# Mutating an antibody Fv against a Rieske domain protein

The target was a Rieske domain-containing protein from an unclassified member of candidate division Zixibacteria.

Target sequence: MADYKVAKLGEVPPGKTKIVTAGKKELVLCNIEGVYYCIDNVCTHDEGPLGEGVLEGDVIECPRHGAQFKVTTGEVVLMPAVVPIATYPVRLQGDQITVTLEG

Starting antibody Fv: VH: QITLKESGPTLVKPTQTLTLTCTVSGFSLTEHSVNWIRQPPGKALEWLGVIGFDGSTNYNAAFMSRLTITKDNSKNQVVLTMNNMDPVDTATYYCARFEYRRRNYYFAYWGQGTLVTVSS VL: DIQMTQSPSSLSASVGDRVTITCKASQDISEYLAWYQQKPGKAPKLLIYDADSLETGVPDRFSGSGYGTDFTFTISSLQPEDIATYFCQQIFVVSFTFGQGTKLEIK

The site centred on the target's Ile32 to Tyr37 stretch, where a loop carrying Glu33 and Gly34 joins two strands. The heavy chain covered this stretch and reached across to target Pro14, Gly15 and Lys16. The light chain lay against target Leu9, Gly10, Pro13 and Pro14. Residues are numbered sequentially along each chain, without an antibody numbering scheme.

Nothing here was measured experimentally: all structures and binding effects are computational predictions. Each step mutated the best design so far, called the current lead, and was compared with it.

## Step 1: heavy F53M and light I91N

The variant with heavy F53M and light I91N was predicted to be a better binder than the starting design. In CDR-H2, methionine rested against target Ile32 and Asp58, as phenylalanine had. In CDR-L3, position 91 only grazed target Pro14, before and after.

A flexible methionine may have fitted more easily than a rigid ring, but the contacts did not explain the gain, and neither mutation was tested alone. Both were carried forward.

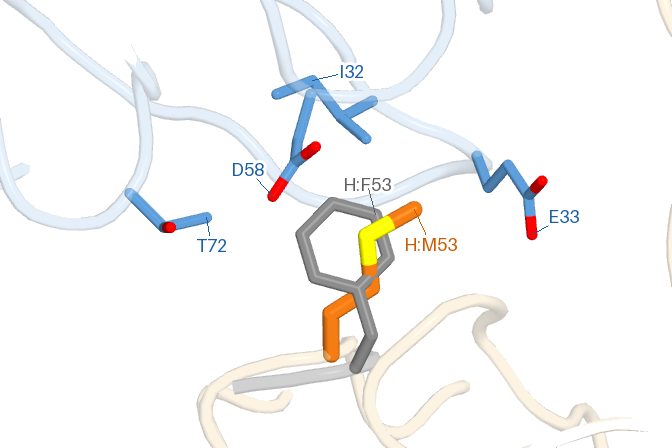
Heavy F53M, with the old side chain in gray, the new one in orange, and target Ile32, Glu33, Asp58 and Thr72 in blue. Dashes in these pictures mark polar contacts in a single prediction; a bond that most other predictions lack is treated as absent in the text.

## Step 2: light F92W

Following light F92W, the antibody was predicted to bind more weakly. Tryptophan kept this CDR-L3 position against target Gly10 and Pro13, but target Lys16 lost its hydrogen bond with heavy Asn104 and its packing with light Tyr32. The larger ring may have nudged neighbouring loops out of place. Phenylalanine stayed.

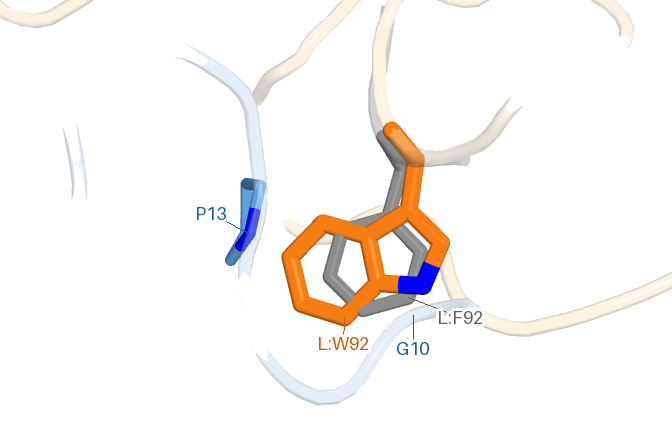
Light F92W beside target Gly10 and Pro13.

## Step 3: heavy H32R

After heavy H32R, the computed affinity was about the same. The CDR-H1 histidine had hydrogen-bonded to target Glu33 and packed against it. Arginine formed a salt bridge instead, while neighbouring heavy Ser33 lost its hydrogen bond to that glutamate's backbone. The gain and loss may have cancelled, and the current lead kept histidine.

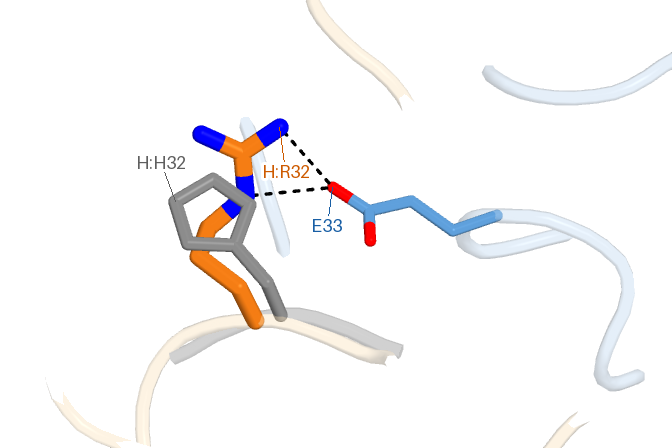
Heavy H32R beside target Glu33.

## Step 4: heavy S33E

The heavy S33E variant was modelled as a far worse binder than the current lead. This CDR-H1 serine had hydrogen-bonded to both the side chain and the backbone of target Glu33, with its own backbone taking part. The variant could not be placed reliably on the target. A longer, negative side chain probably crowded the target's glutamate and repelled it. The mutation was dropped.

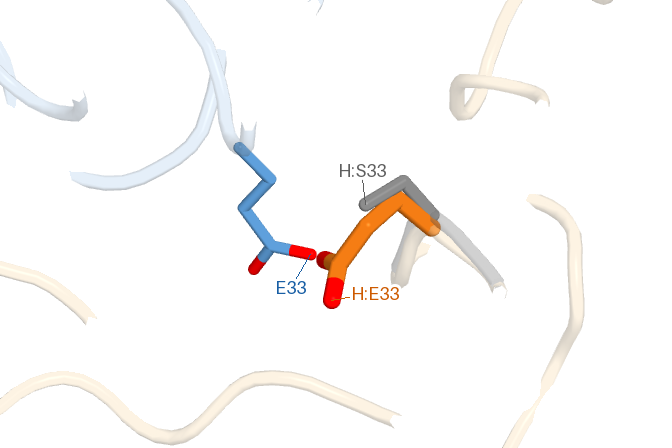
Heavy S33E near target Glu33, with the variant laid onto the earlier design's pose.

## Step 5: heavy S56G and light V94K

With heavy S56G and light V94K, the antibody was expected to bind far more weakly. Heavy Ser56, in CDR-H2, had only brushed target Val35 and Tyr37, while light Val94, in CDR-L3, had packed against target Leu9. No dependable bound structure emerged for the variant.

Lysine may have put a charge against a hydrophobic patch, and glycine may have loosened its loop, but this step could not separate the two. Neither was kept.

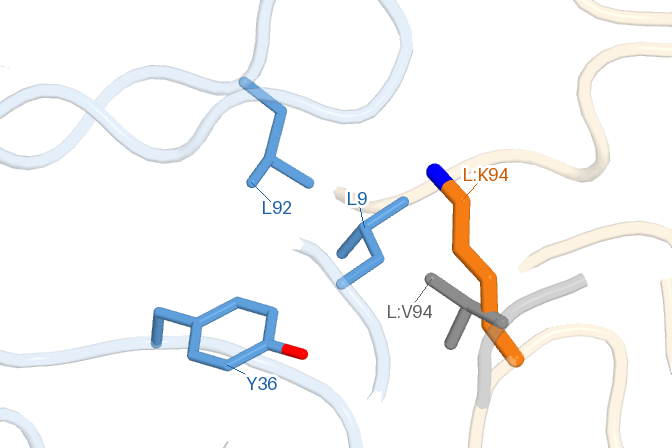
Light V94K with target Leu9, Tyr36 and Leu92.

## Step 6: heavy H32D

After heavy H32D, the predicted affinity was far lower. Histidine had offered target Glu33 a hydrogen bond and a surface to lean on, whereas aspartate left the antibody's placement uncertain. Since positive arginine had been tolerated here, repulsion between carboxylates was a likely cause. The current lead was unchanged.

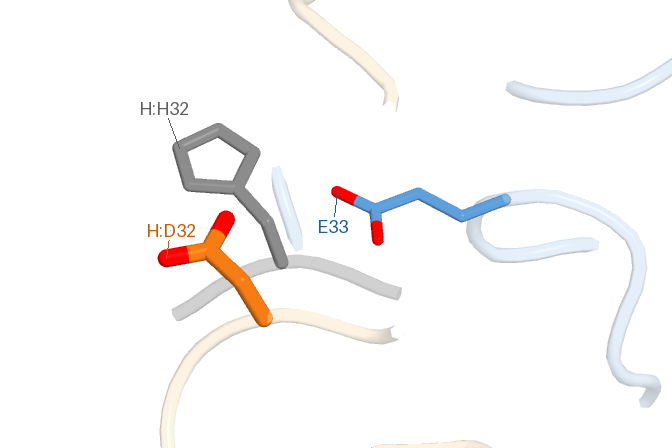
Heavy H32D beside target Glu33.

## Step 7: heavy S33Y

Heavy S33Y gave a much poorer predicted binder than the current lead. In place of serine's close hydrogen bonding with target Glu33, there was no trustworthy bound arrangement. Tyrosine is neutral and also has a hydroxyl, but holds it at the far end of a bulky ring, which suggested that size mattered here even without a charge. Serine stayed.

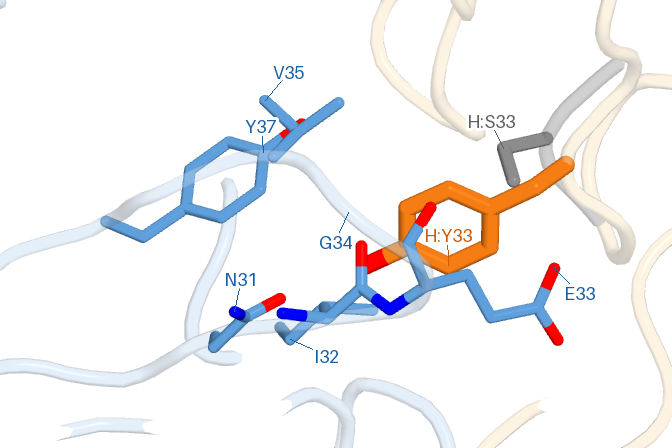
Heavy S33Y laid onto the earlier design's pose, with target Asn31, Ile32, Glu33, Gly34, Val35 and Tyr37.

## Step 8: heavy F98A

Following heavy F98A, modelled binding was far weaker. The CDR-H3 phenylalanine had pressed against target Glu33, which alanine scarcely reached. Heavy His32 also stopped packing against that glutamate, heavy Ser33 lost its bond to the glutamate's backbone, and heavy Met53 came off target Ile32.

New contacts, including a hydrogen bond between the heavy Met53 backbone and target Tyr37, did not compensate. The ring seemed to support the whole arrangement around the glutamate, and it was retained.

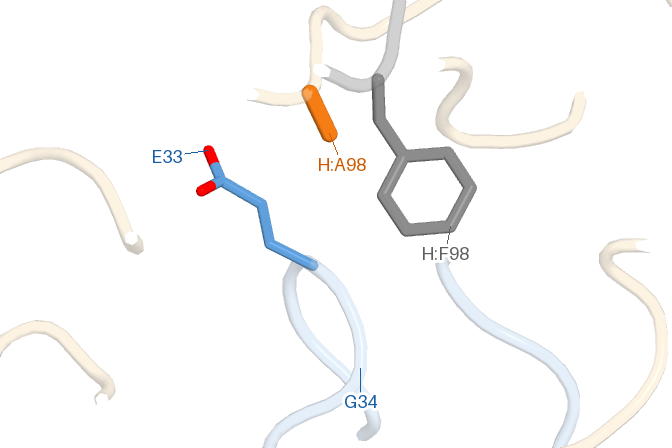
Heavy F98A with target Glu33 and Gly34.

## Step 9: heavy N104G

After heavy N104G, the computed affinity was lower. Asparagine in CDR-H3 had hydrogen-bonded to target Lys16, while glycine made no lasting contact. Losing the amide was the simplest explanation, though a more flexible loop may have contributed. The mutation was set aside.

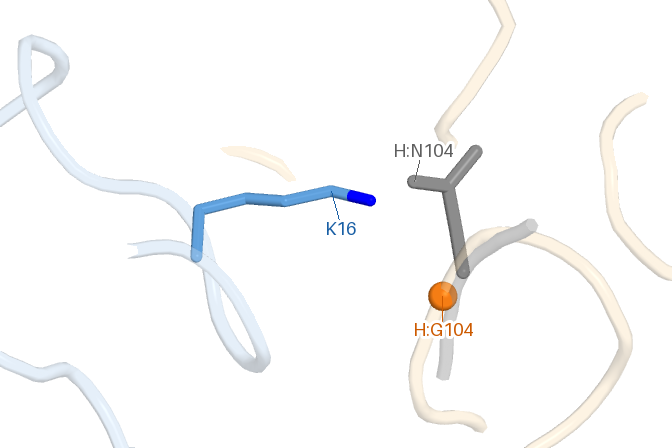
Heavy N104G beside target Lys16.

## Step 10: heavy Y105P and light Y32N

The variant combining heavy Y105P and light Y32N was predicted to be a far worse binder. Heavy Tyr105, in CDR-H3, had covered target Pro14, Gly15 and Glu33, of which proline reached only Pro14. Light Tyr32, in CDR-L1, had lain against target Pro13 and Lys16, and asparagine held on to neither.

Nearby packing rearranged, with light Val94 and Phe96 meeting target Gly34 and light Phe92 leaving target Gly10. Lost aromatic surface probably hurt, although each mutation's share was unknown. Both were discarded.

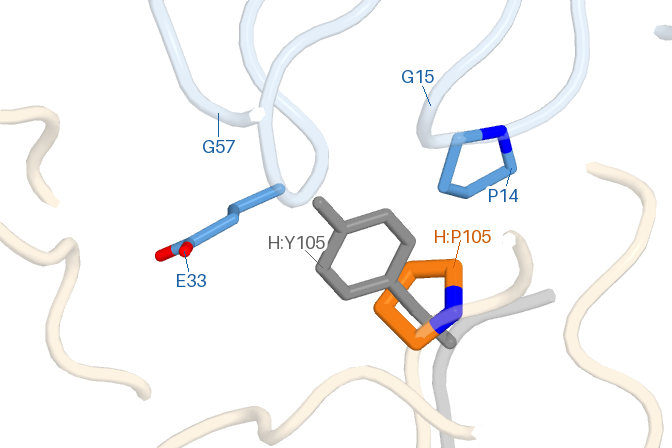
Heavy Y105P with target Pro14, Gly15, Glu33 and Gly57.

## Step 11: heavy Y105N

With heavy Y105N, the antibody was expected to bind more weakly. Asparagine just skimmed target Pro14 and Gly15 and no longer reached target Glu33. Exposed proline and glycine make a good resting place for a flat ring, and a short amide apparently could not cover the same ground. Tyrosine stayed.

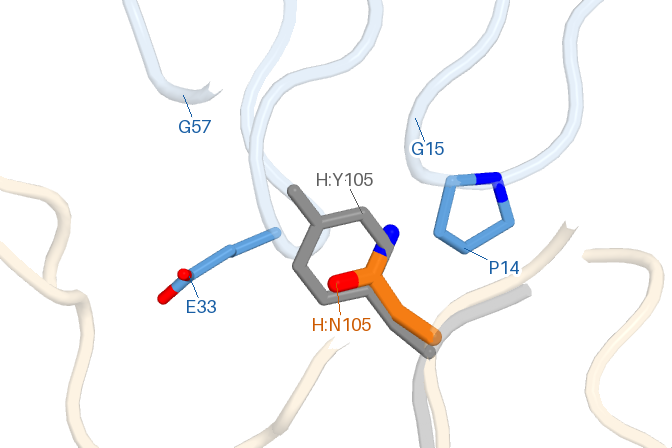
Heavy Y105N with target Pro14, Gly15, Glu33 and Gly57.

## Step 12: heavy S33R

After heavy S33R, the predicted affinity fell sharply. Serine's hydrogen bonds to target Glu33 gave way to a complex that could not be modelled with confidence, despite arginine's complementary charge. Negative, neutral and positive replacements had now all fared badly. All were much larger than serine, which pointed to a lack of room. The mutation was rejected.

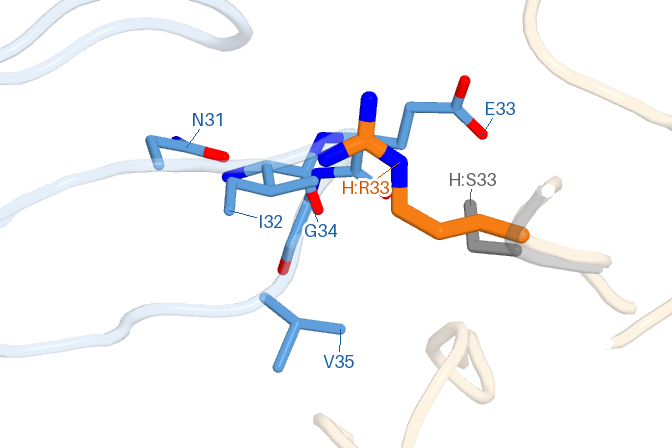
Heavy S33R laid onto the earlier design's pose, with target Asn31, Ile32, Glu33, Gly34 and Val35.

## Step 13: heavy F98E

The heavy F98E variant was computed to be a far worse binder than the current lead. The new side chain still packed against target Glu33, but the antibody shifted on the target, and heavy His32, Ser33 and Met53 lost the same contacts as with alanine. The shared losses suggested that the missing ring was the main problem, perhaps compounded here by charge repulsion. Phenylalanine remained.

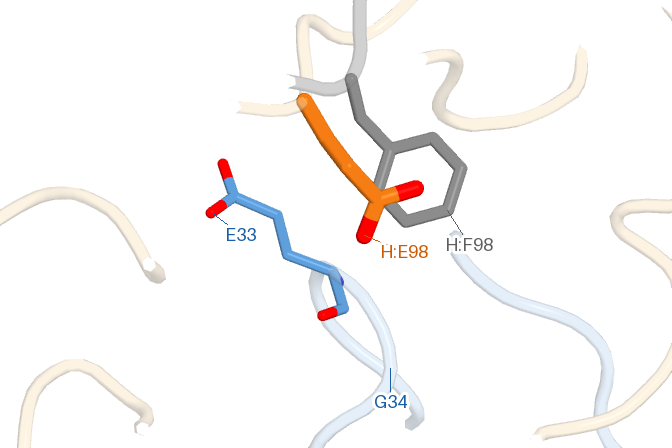
Heavy F98E with target Glu33 and Gly34.

## Step 14: heavy S56G and heavy Y105N

Following heavy S56G and Y105N, the antibody was predicted to bind far more weakly. Heavy Asn105 again only skimmed target Pro14 and Gly15. Heavy Gly56 kept serine's faint contact with target Val35 but not with Tyr37.

The drop exceeded that of Y105N alone, suggesting that S56G added a cost, at least in this combination. Such faint contacts hardly explained it, though glycine may have made CDR-H2 more mobile. Neither mutation was kept.

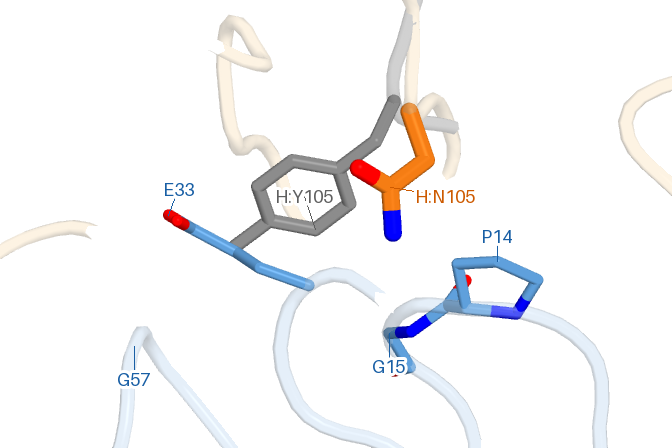
Heavy Y105N in the double mutant, with target Pro14, Gly15, Glu33 and Gly57.

## Step 15: heavy D54Y

After heavy D54Y, the modelled affinity was far lower. The CDR-H2 aspartate had hydrogen-bonded to target Tyr37 and packed against it, whereas tyrosine lay against target Thr72 and Thr73. A carboxylate is a good acceptor for a phenolic hydroxyl, and the new packing apparently could not replace that pairing. Aspartate stayed.

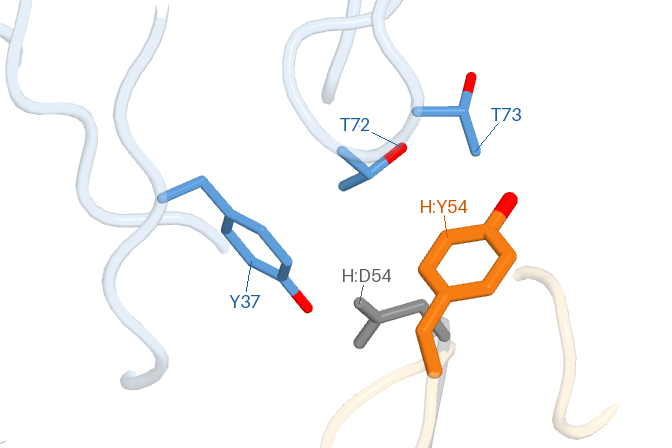
Heavy D54Y with target Tyr37, Thr72 and Thr73.

## Step 16: light V93G

Light V93G produced a worse predicted binder than the current lead. The CDR-L3 valine had nestled against Leu9 and Gly10 in a helical part of the target, while glycine made only glancing contact with Gly10. The loss of hydrophobic packing probably accounted for the decline, and valine was retained.

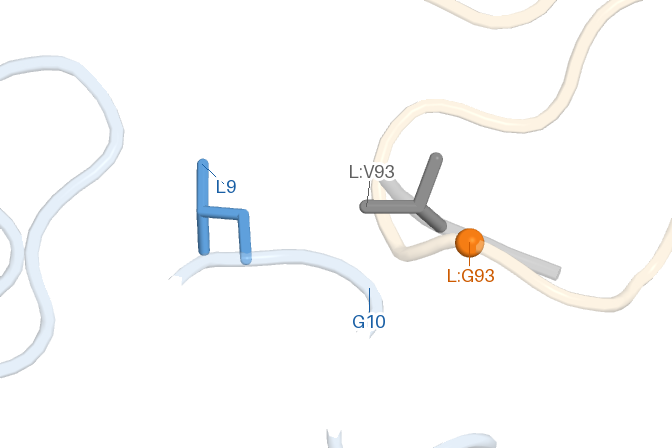
Light V93G with target Leu9 and Gly10.

## Step 17: heavy Y100K

Following heavy Y100K, the antibody was predicted to bind more strongly. This CDR-H3 tyrosine had made no persistent contact with the target. Lysine formed a salt bridge with target Glu56, and heavy Met53 gained packing against target Glu33. The long, positive side chain probably helped by reaching an available acid without sacrificing an existing contact. The mutation joined the current lead.

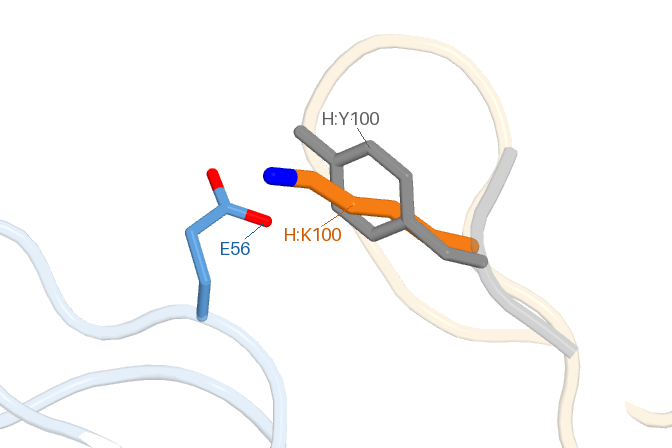
Heavy Y100K beside target Glu56.

## The design with heavy F53M, heavy Y100K and light I91N

The best design overall carried these three mutations. It was predicted to bind far better than the starting antibody, and its interface was modelled with confidence.

Final sequence: VH: QITLKESGPTLVKPTQTLTLTCTVSGFSLTEHSVNWIRQPPGKALEWLGVIGMDGSTNYNAAFMSRLTITKDNSKNQVVLTMNNMDPVDTATYYCARFEKRRRNYYFAYWGQGTLVTVSS VL: DIQMTQSPSSLSASVGDRVTITCKASQDISEYLAWYQQKPGKAPKLLIYDADSLETGVPDRFSGSGYGTDFTFTISSLQPEDIATYFCQQNFVVSFTFGQGTKLEIK

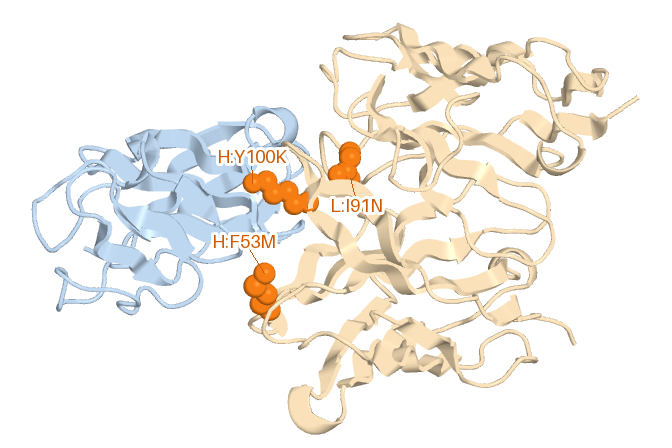
The whole final complex, with the target in pale blue, the antibody in pale orange, and side chains that differ from the start as orange spheres.

## What this target wants from a binder

The predictions favored a close fit around target Glu33. That meant a small hydrogen-bonding serine at heavy 33, histidine or arginine at heavy 32, and aromatic rings at heavy 98 and 105, the latter also covering target Pro14 and Gly15.

Around this core, they favored matched polar partners: heavy Asp54 for target Tyr37, heavy Asn104 for target Lys16, and heavy Lys100 for target Glu56. Against target Leu9, Gly10 and Pro13, they favored the hydrophobic packing of light Phe92 and Val93. Heavy Met53 and light Asn91 were supported only as a pair.

The models argued against bulk at heavy 33, acids at heavy 32 or 98, and swapping a contacting ring for a smaller side chain. They also disfavored tyrosine at heavy 54, tryptophan at light 92, and glycine at heavy 104, light 93 and probably heavy 56. The one predicted gain traceable to a single mutation came from leaving the core intact and giving an idle loop position a charge opposite to that of a nearby target residue.